Nanobody designs against a LysR family regulator from Trinickia terrae

The surface covered by the nanobody was a mostly helical patch, edged by loops, on a LysR family transcriptional regulator from Trinickia terrae. It mixed alanines and threonines with a few charged side chains. Every structure and binding effect described here was predicted by computation, and none was measured.

The target sequence, possibly one domain of the protein, was: MTSTGCTPTVQLKIKLGPHALIGPGKIALLEAIQATGSISAASRATTMSYRKTRDLLEALNATFNAPVVMATKGGSKYGGTTLTPLGEMLVERYRDIEAASNRAAESALSDLLSSFISQASSD

The starting nanobody was: QVQLVESGGGLVQSGDSLRLSCTASGRTSGITYMGWYRQAPGKRRELVADIIGDDDPGYADSVKGRFTISRDNTKDTVYLQMNSLKPEDTAVYYCNAFDSGRDRLYWGKGTQVTVSS

Folding the sequences together gives this model.
Amino acid sequence: MTSTGCTPTVQLKIKLGPHALIGPGKIALLEAIQATGSISAASRATTMSYRKTRDLLEALNATFNAPVVMATKGGSKYGGTTLTPLGEMLVERYRDIEAASNRAAESALSDLLSSFISQASSD
Amino acid sequence: QVQLVESGGGLVQSGDSLRLSCTASGRTSGITYMGWYRQAPGKRRELVADIIGDDDPGYADSVKGRFTISRDNTKDTVYLQMNSLKPEDTAVYYCNAFDSGRDRLYWGKGTQVTVSS
Repeated sequence: MTSTGCTPTVQLKIKLGPHALIGPGKIALLEAIQATGSISAASRATTMSYRKTRDLLEALNATFNAPVVMATKGGSKYGGTTLTPLGEMLVERYRDIEAASNRAAESALSDLLSSFISQASSD
Repeated sequence: QVQLVESGGGLVQSGDSLRLSCTASGRTSGITYMGWYRQAPGKRRELVADIIGDDDPGYADSVKGRFTISRDNTKDTVYLQMNSLKPEDTAVYYCNAFDSGRDRLYWGKGTQVTVSS
């Protein structure tokens, strides 16, 4: 096999309540805003449309009934954007849970991969 | 997951050129975006140049016409050619990459560029 992109991992969607779902796409958007300093640039970095970017931010704001992004003084003439303390906490805690989950699953994922490779190879 | 290693930084004089490189290793097949950012002492980190795929570059106004970003898809390496360097370009330069398959942004540790007058 020439492809090496088959390493198993855990992908997380965190449900905090019936209408509170946080997945990797929303977190990646927050990280991109933090990195780029603007919603427009984050849209480019994540290859999401500007409309989808705005929809995801509105969904996050609605989930917590609080803003996840805020304007900065150090931005361009249009104003820059960064994360609020809530936005920062969401990114930090999501990545903490993701890392812990992958560590906890490491042995089981290795077993599953070995079983998969063994079946594919013997055929 | 993905590790990014920058190289090519150093101390140069005003008007000189440098070429930075950043190589991604690990599970790189989902990388759709790579970029260069910089942070000078006492300033916020700012975008310098980025590229989607290997043919959609973007530049900050302050570096347009002087800097060129390019990407070698076969090596998962992005380059930043920096010409006509000015003291104002002095900063730590960071590479990042976005993996669209995992919705994850990765950062390098940075490389120092110092431009003396």

Residues are numbered sequentially along each chain, without an antibody numbering scheme. Each mutant was compared with the parent sequence, meaning the best design up to that point.

The first mutant, R104D in CDR3, was predicted to bind more weakly. The binder's R104 had formed a salt bridge with target E98 while lying against target R95, a like charge. Aspartate probably traded that bridge for repulsion, and the mutant could not be placed reliably.

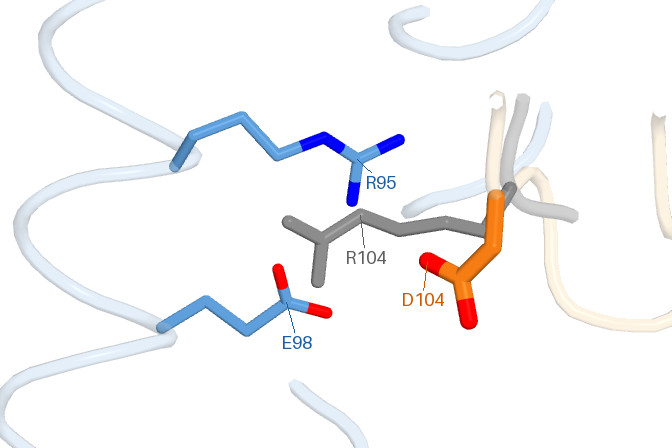
R104D overlaid on the parent's pose near target R95 and E98, with the old side chain gray, the new one orange and target residues blue. Dashes in these pictures mark polar contacts in a single prediction; a bond that most other predictions lack is treated as absent in the text.

With F98N and D103L, both in CDR3, predicted affinity was lower. F98 had rested on target A28 and T46, while D103 had met target P24 and G25 and made a backbone hydrogen bond to target R95. The new binding mode was uncertain, and either replacement could have been responsible.

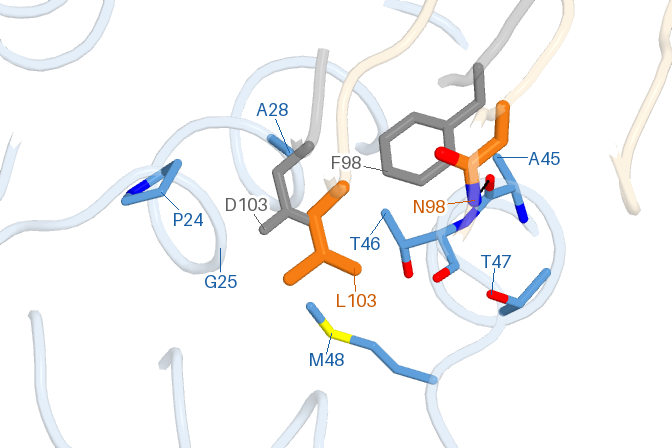
F98N and D103L near target P24, G25, A28 and T46.

S29N in CDR1 together with R104S was disfavored by the calculation, which settled on no clear complex. S29 had made no lasting contact, so the likelier cause was serine's inability to form the salt bridge to target E98.

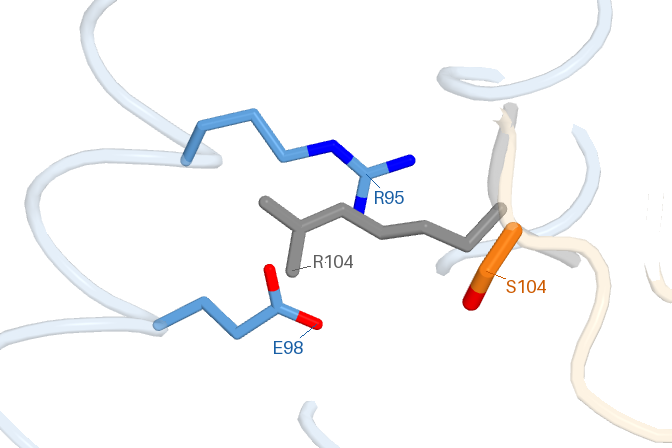
R104S overlaid on the parent's pose beside target R95 and E98.

R102Y in CDR3 made predicted binding stronger. The arginine had only grazed target Q11, whereas the tyrosine lay against target T9 and made a backbone hydrogen bond to Q11. The binder's R27 also gained contact with target C6. The ring may have offered this loop a flatter surface to lean on. This mutant became the parent sequence.

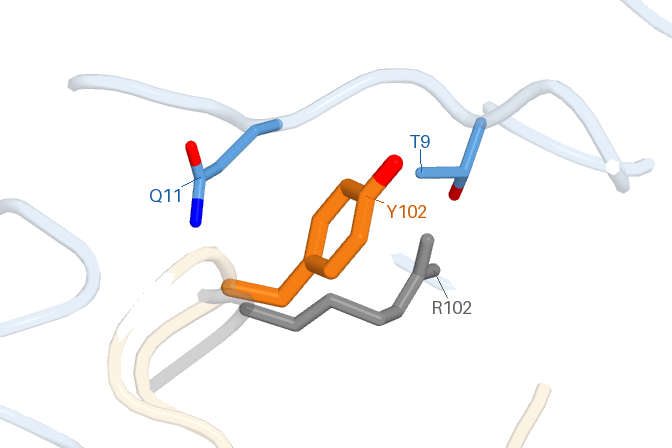
R102Y with target T9 and Q11.

The CDR2 mutant I52N was expected to be a much weaker binder. Isoleucine had sat against target R44 and T47, and asparagine left the pose unresolved. The site seemed to need a nonpolar branch against the carbon portions of those side chains.

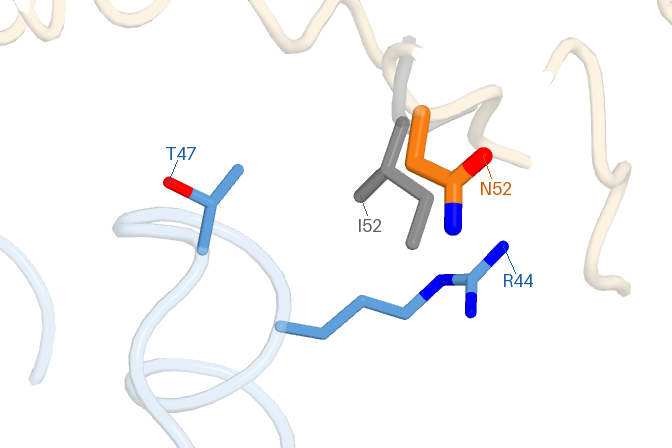
I52N with target R44 and T47.

For D50R, also in CDR2, predicted affinity was far lower. D50 had lain against target R44 and formed a salt bridge with it. Reversing the charge presumably set two arginines against each other, and no dependable complex emerged.

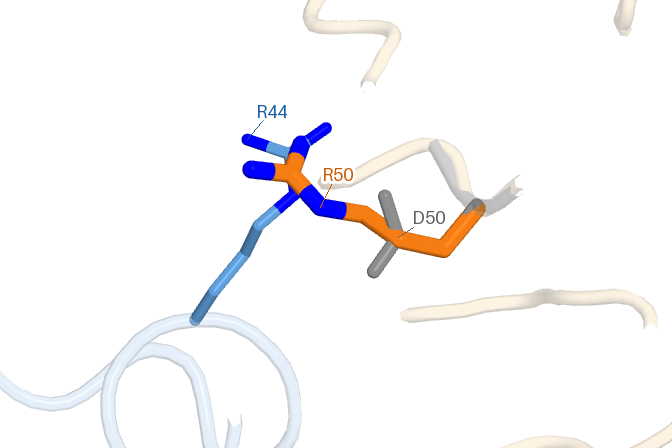
D50R overlaid on the parent's pose beside target R44.

Combining R27M in CDR1 with F98Q gave much weaker predicted binding and an uncertain pose. R27 had touched target C6, and F98 had covered target A28, A45 and T46. A polar amide plausibly suited those methyl groups poorly, although its effect was not separated from that of R27M.

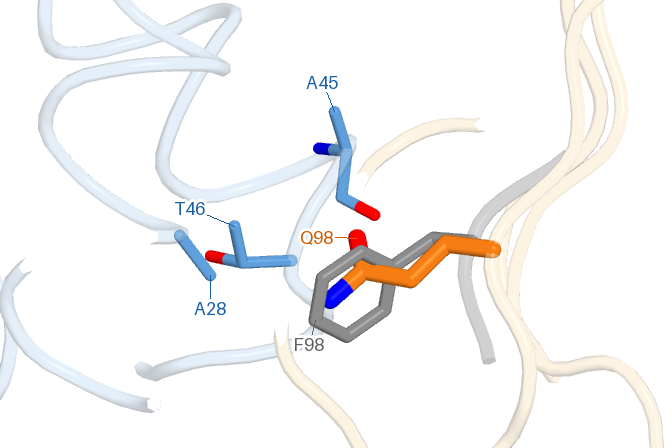
F98Q overlaid on the parent's pose near target A28, A45 and T46.

The CDR2 pair I51V and I52P was strongly disfavored by the calculation. I51 had only brushed target R44, while I52 had met both R44 and T47. With no trustworthy pose, the cause was unclear, but proline could have removed that cover and distorted the backbone.

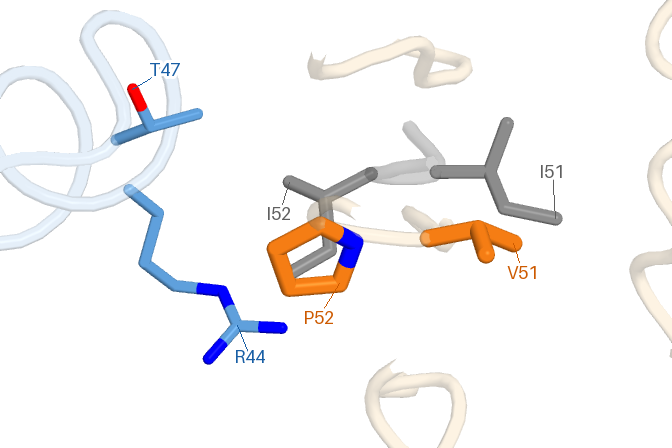
I51V and I52P with target R44 and T47.

A mutant carrying T32N in CDR1 and F98L was predicted to bind far more weakly and had no well-defined placement. T32 had been at the fringe of target T47. Leucine kept position 98 nonpolar but may have lacked the ring's breadth over target A28, A45 and T46, though T32N could also have contributed.

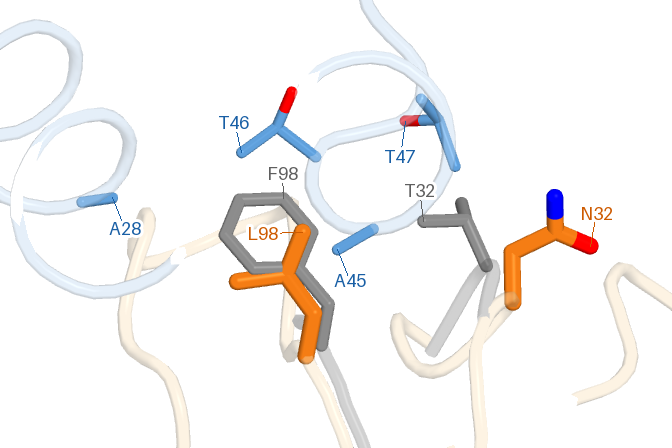
T32N and F98L near target A28, A45, T46 and T47.

Y33L in CDR1 lowered predicted affinity sharply. The tyrosine had leaned on target R44 and A45, and with leucine the pose became unreliable. Nonpolar bulk was evidently not enough here.

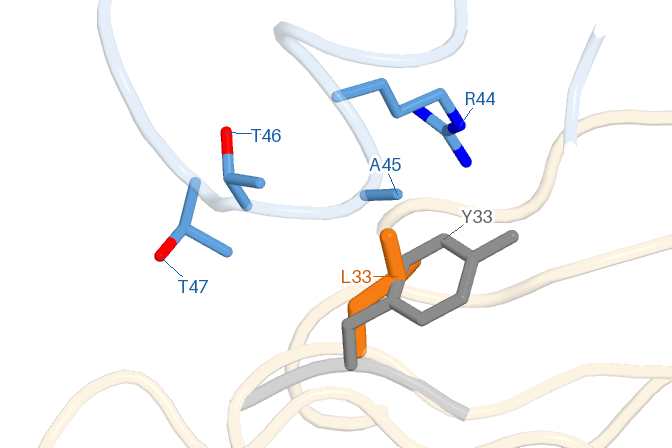
Y33L overlaid on the parent's pose beside target R44 through T47.

With Y33F and the CDR3 replacement S100G, predicted binding was much weaker, and the complex was poorly defined. Phenylalanine kept the ring that had met target R44 and A45 but lacked the hydroxyl. S100 had only skimmed target T47, yet glycine may have loosened the loop, so the cause remained open.

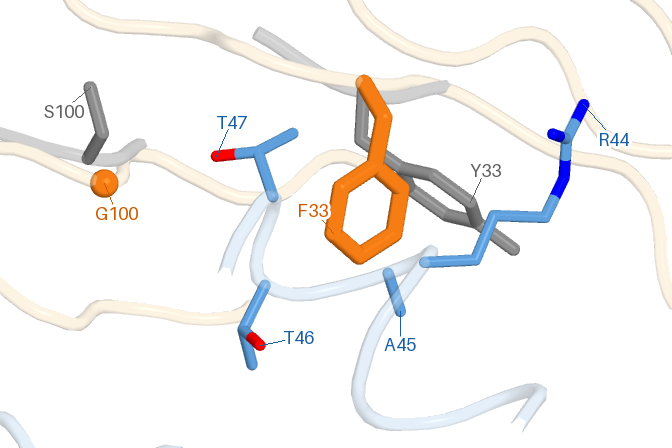
Y33F and S100G overlaid on the parent's pose near target R44 through T47.

Y33N with D103K was predicted to bind far more tightly. N33 kept the contact with target A45 and, in place of the ring's contact with target R44, hydrogen-bonded to that residue's backbone. Leucine and phenylalanine side chains cannot make such a bond, which may explain the contrast. K103 met target P24 and G25, as the aspartate had. Framework Y37 gained target A35, while the binder's R27 lost target C6 and F98 lost target A28. Neither replacement could be credited alone, and both passed into the parent sequence.

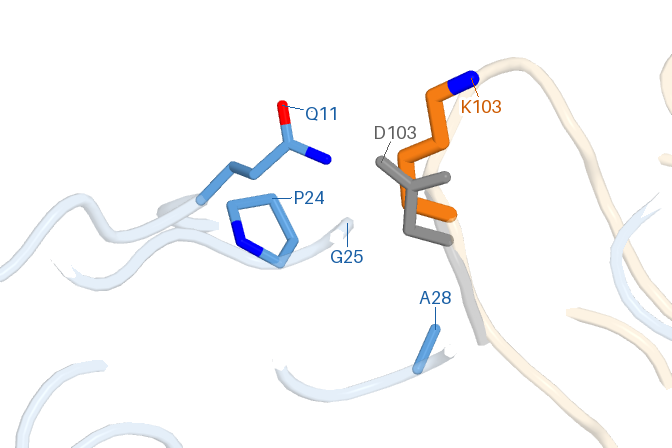
D103K with target Q11, P24, G25 and A28.

The mutant R104K was expected to be a far weaker binder. Arginine had bridged to target E98 despite the nearby target R95, and lysine yielded no credible pose. Since aspartate and serine had also fared poorly, the site probably needed arginine's reach and forked hydrogen-bonding group as well as its charge.

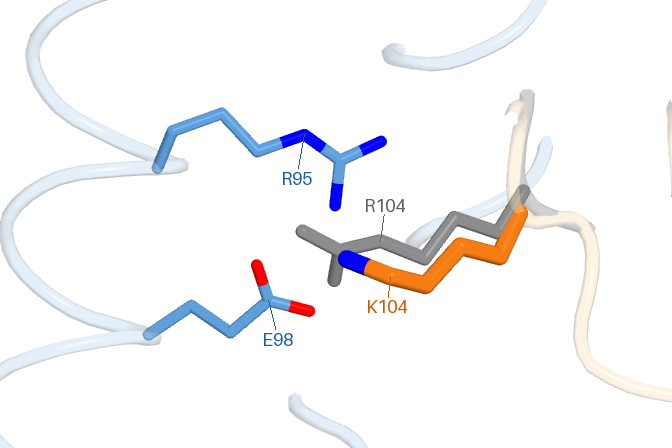
R104K overlaid on the parent's pose beside target R95 and E98.

S29Y with the reversion K103D weakened predicted binding. Position 29 stayed clear of the target, and position 103 still met target P24 and G25. The binder's D50 gained packing against target R44, and R104 against target R95, while F98 lost target A45. These shifts did not clearly explain the result, which hinted at a preference for K103 without isolating it.

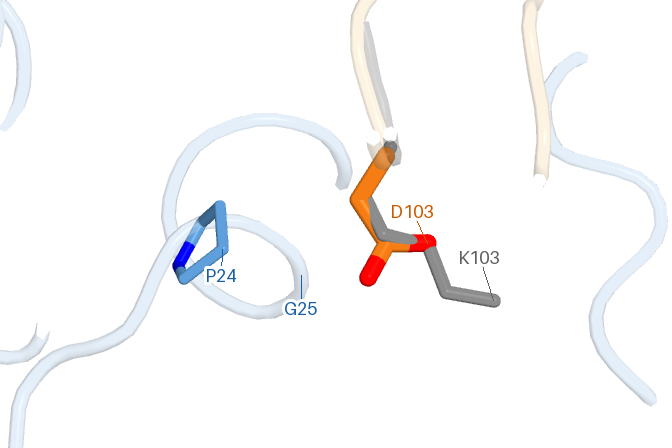
K103D with target P24 and G25.

For G26L in CDR1 plus D50M, predicted affinity was much lower and the pose indeterminate. G26 had made only glancing contact with target G5. Methionine could not keep the salt bridge to target R44, a likely cause given D50R, although losing a flexible glycine may also have mattered.

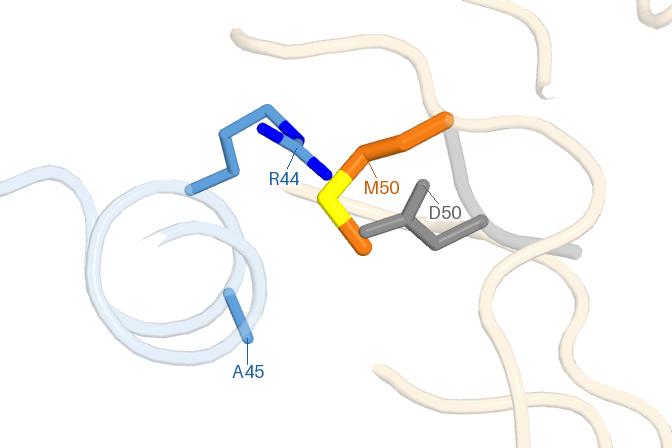
D50M with target R44 and A45.

L105F in CDR3 was favored by the calculation. Leucine had reached target E31 and A32, and phenylalanine kept both while adding target A28, A45 and T46. The binder's F98 also regained target A28, and Y102 regained target T9. The larger ring appeared to fill the methyl-lined space between two helices more completely. The replacement joined the parent sequence.

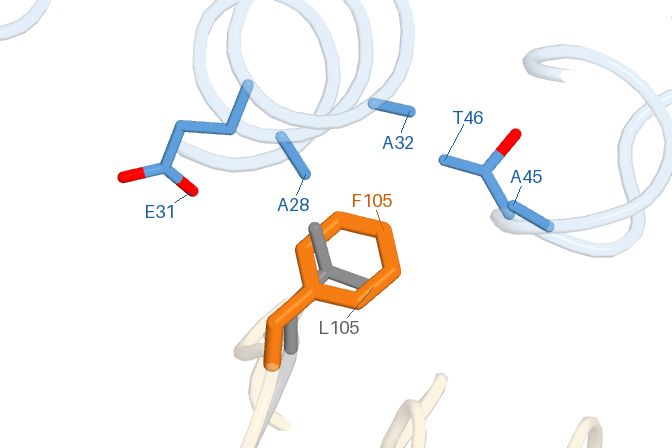
L105F with target A28, E31, A32, A45 and T46.

The reversion Y102R left predicted affinity about the same. The tyrosine's contact with target T9 and backbone hydrogen bond to target Q11 gave way to faint contact with target Q11 and P24. Its earlier advantage may have mattered less once the rest of the interface had changed. The parent sequence kept Y102.

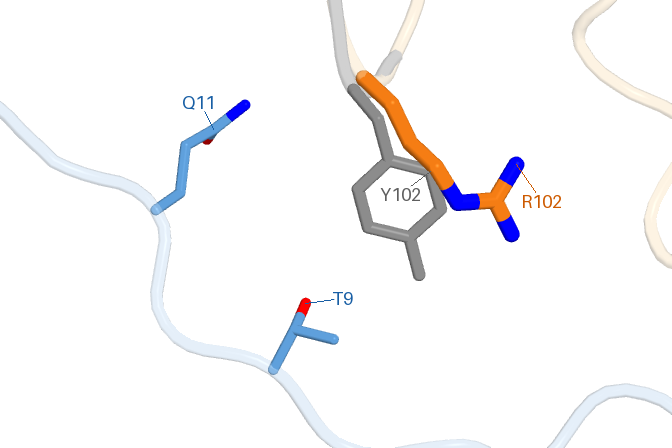
Y102R with target T9 and Q11.

R27Y made little difference to predicted binding. Arginine had hydrogen-bonded to the backbone of target G5 and touched target C6, whereas tyrosine lay against both without the bond. This loop seemed to accept either arrangement, and R27 stayed.

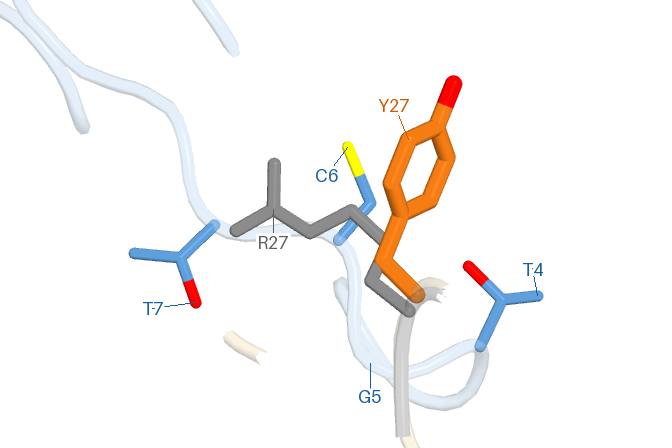
R27Y with target T4, G5, C6 and T7.

T32H with the CDR2 replacement D56Y was predicted to bind much more weakly. T32 had by then been resting against target T47 and hydrogen-bonding to it, but histidine scarcely reached it. Y56 kept the backbone hydrogen bond to target R44 and lost the aspartate's salt bridge. Either loss could have accounted for the drop.

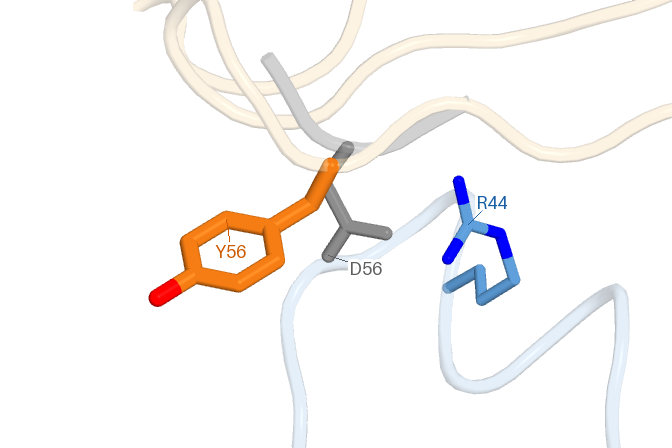
D56Y with target R44.

The best design overall was the parent sequence carrying Y33N, R102Y, D103K and L105F. Its predicted binding was far stronger than that of the starting nanobody, and its interface was modelled with confidence.

Its sequence was: QVQLVESGGGLVQSGDSLRLSCTASGRTSGITNMGWYRQAPGKRRELVADIIGDDDPGYADSVKGRFTISRDNTKDTVYLQMNSLKPEDTAVYYCNAFDSGYKRFYWGKGTQVTVSS

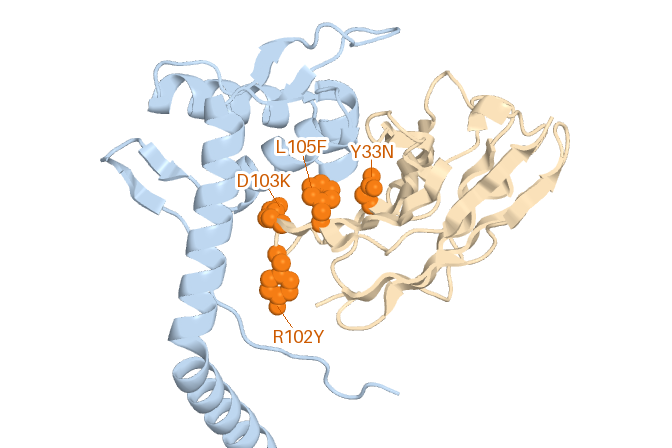
The final complex, with the target pale blue, the binder pale orange and side chains that differ from the start shown as orange spheres.

The predictions favored a binder that surrounded target R44, with acidic side chains at 50 and 56, isoleucine at 52 and a small polar N33 reaching its backbone. Beside these, the binder's T32 hydrogen-bonded to target T47. They also favored phenylalanines at 98 and 105 over the patch formed by target A28, A32, A45 and T46, and specifically arginine at 104 for target E98. Lysine was the tentative preference at 103. Framework Y37 and W107 covered target A35, and the binder's own R44 hydrogen-bonded to the backbone of target Q34, but these three positions were never varied.

In the later designs, binder positions 27 and 102 accepted either arginine or tyrosine. The calculations argued most directly against a positive charge at 50, asparagine at 52, leucine at 33, and lysine or aspartate at 104. Replacing F98, D56 or T32 also looked costly, though each was only ever changed alongside another residue.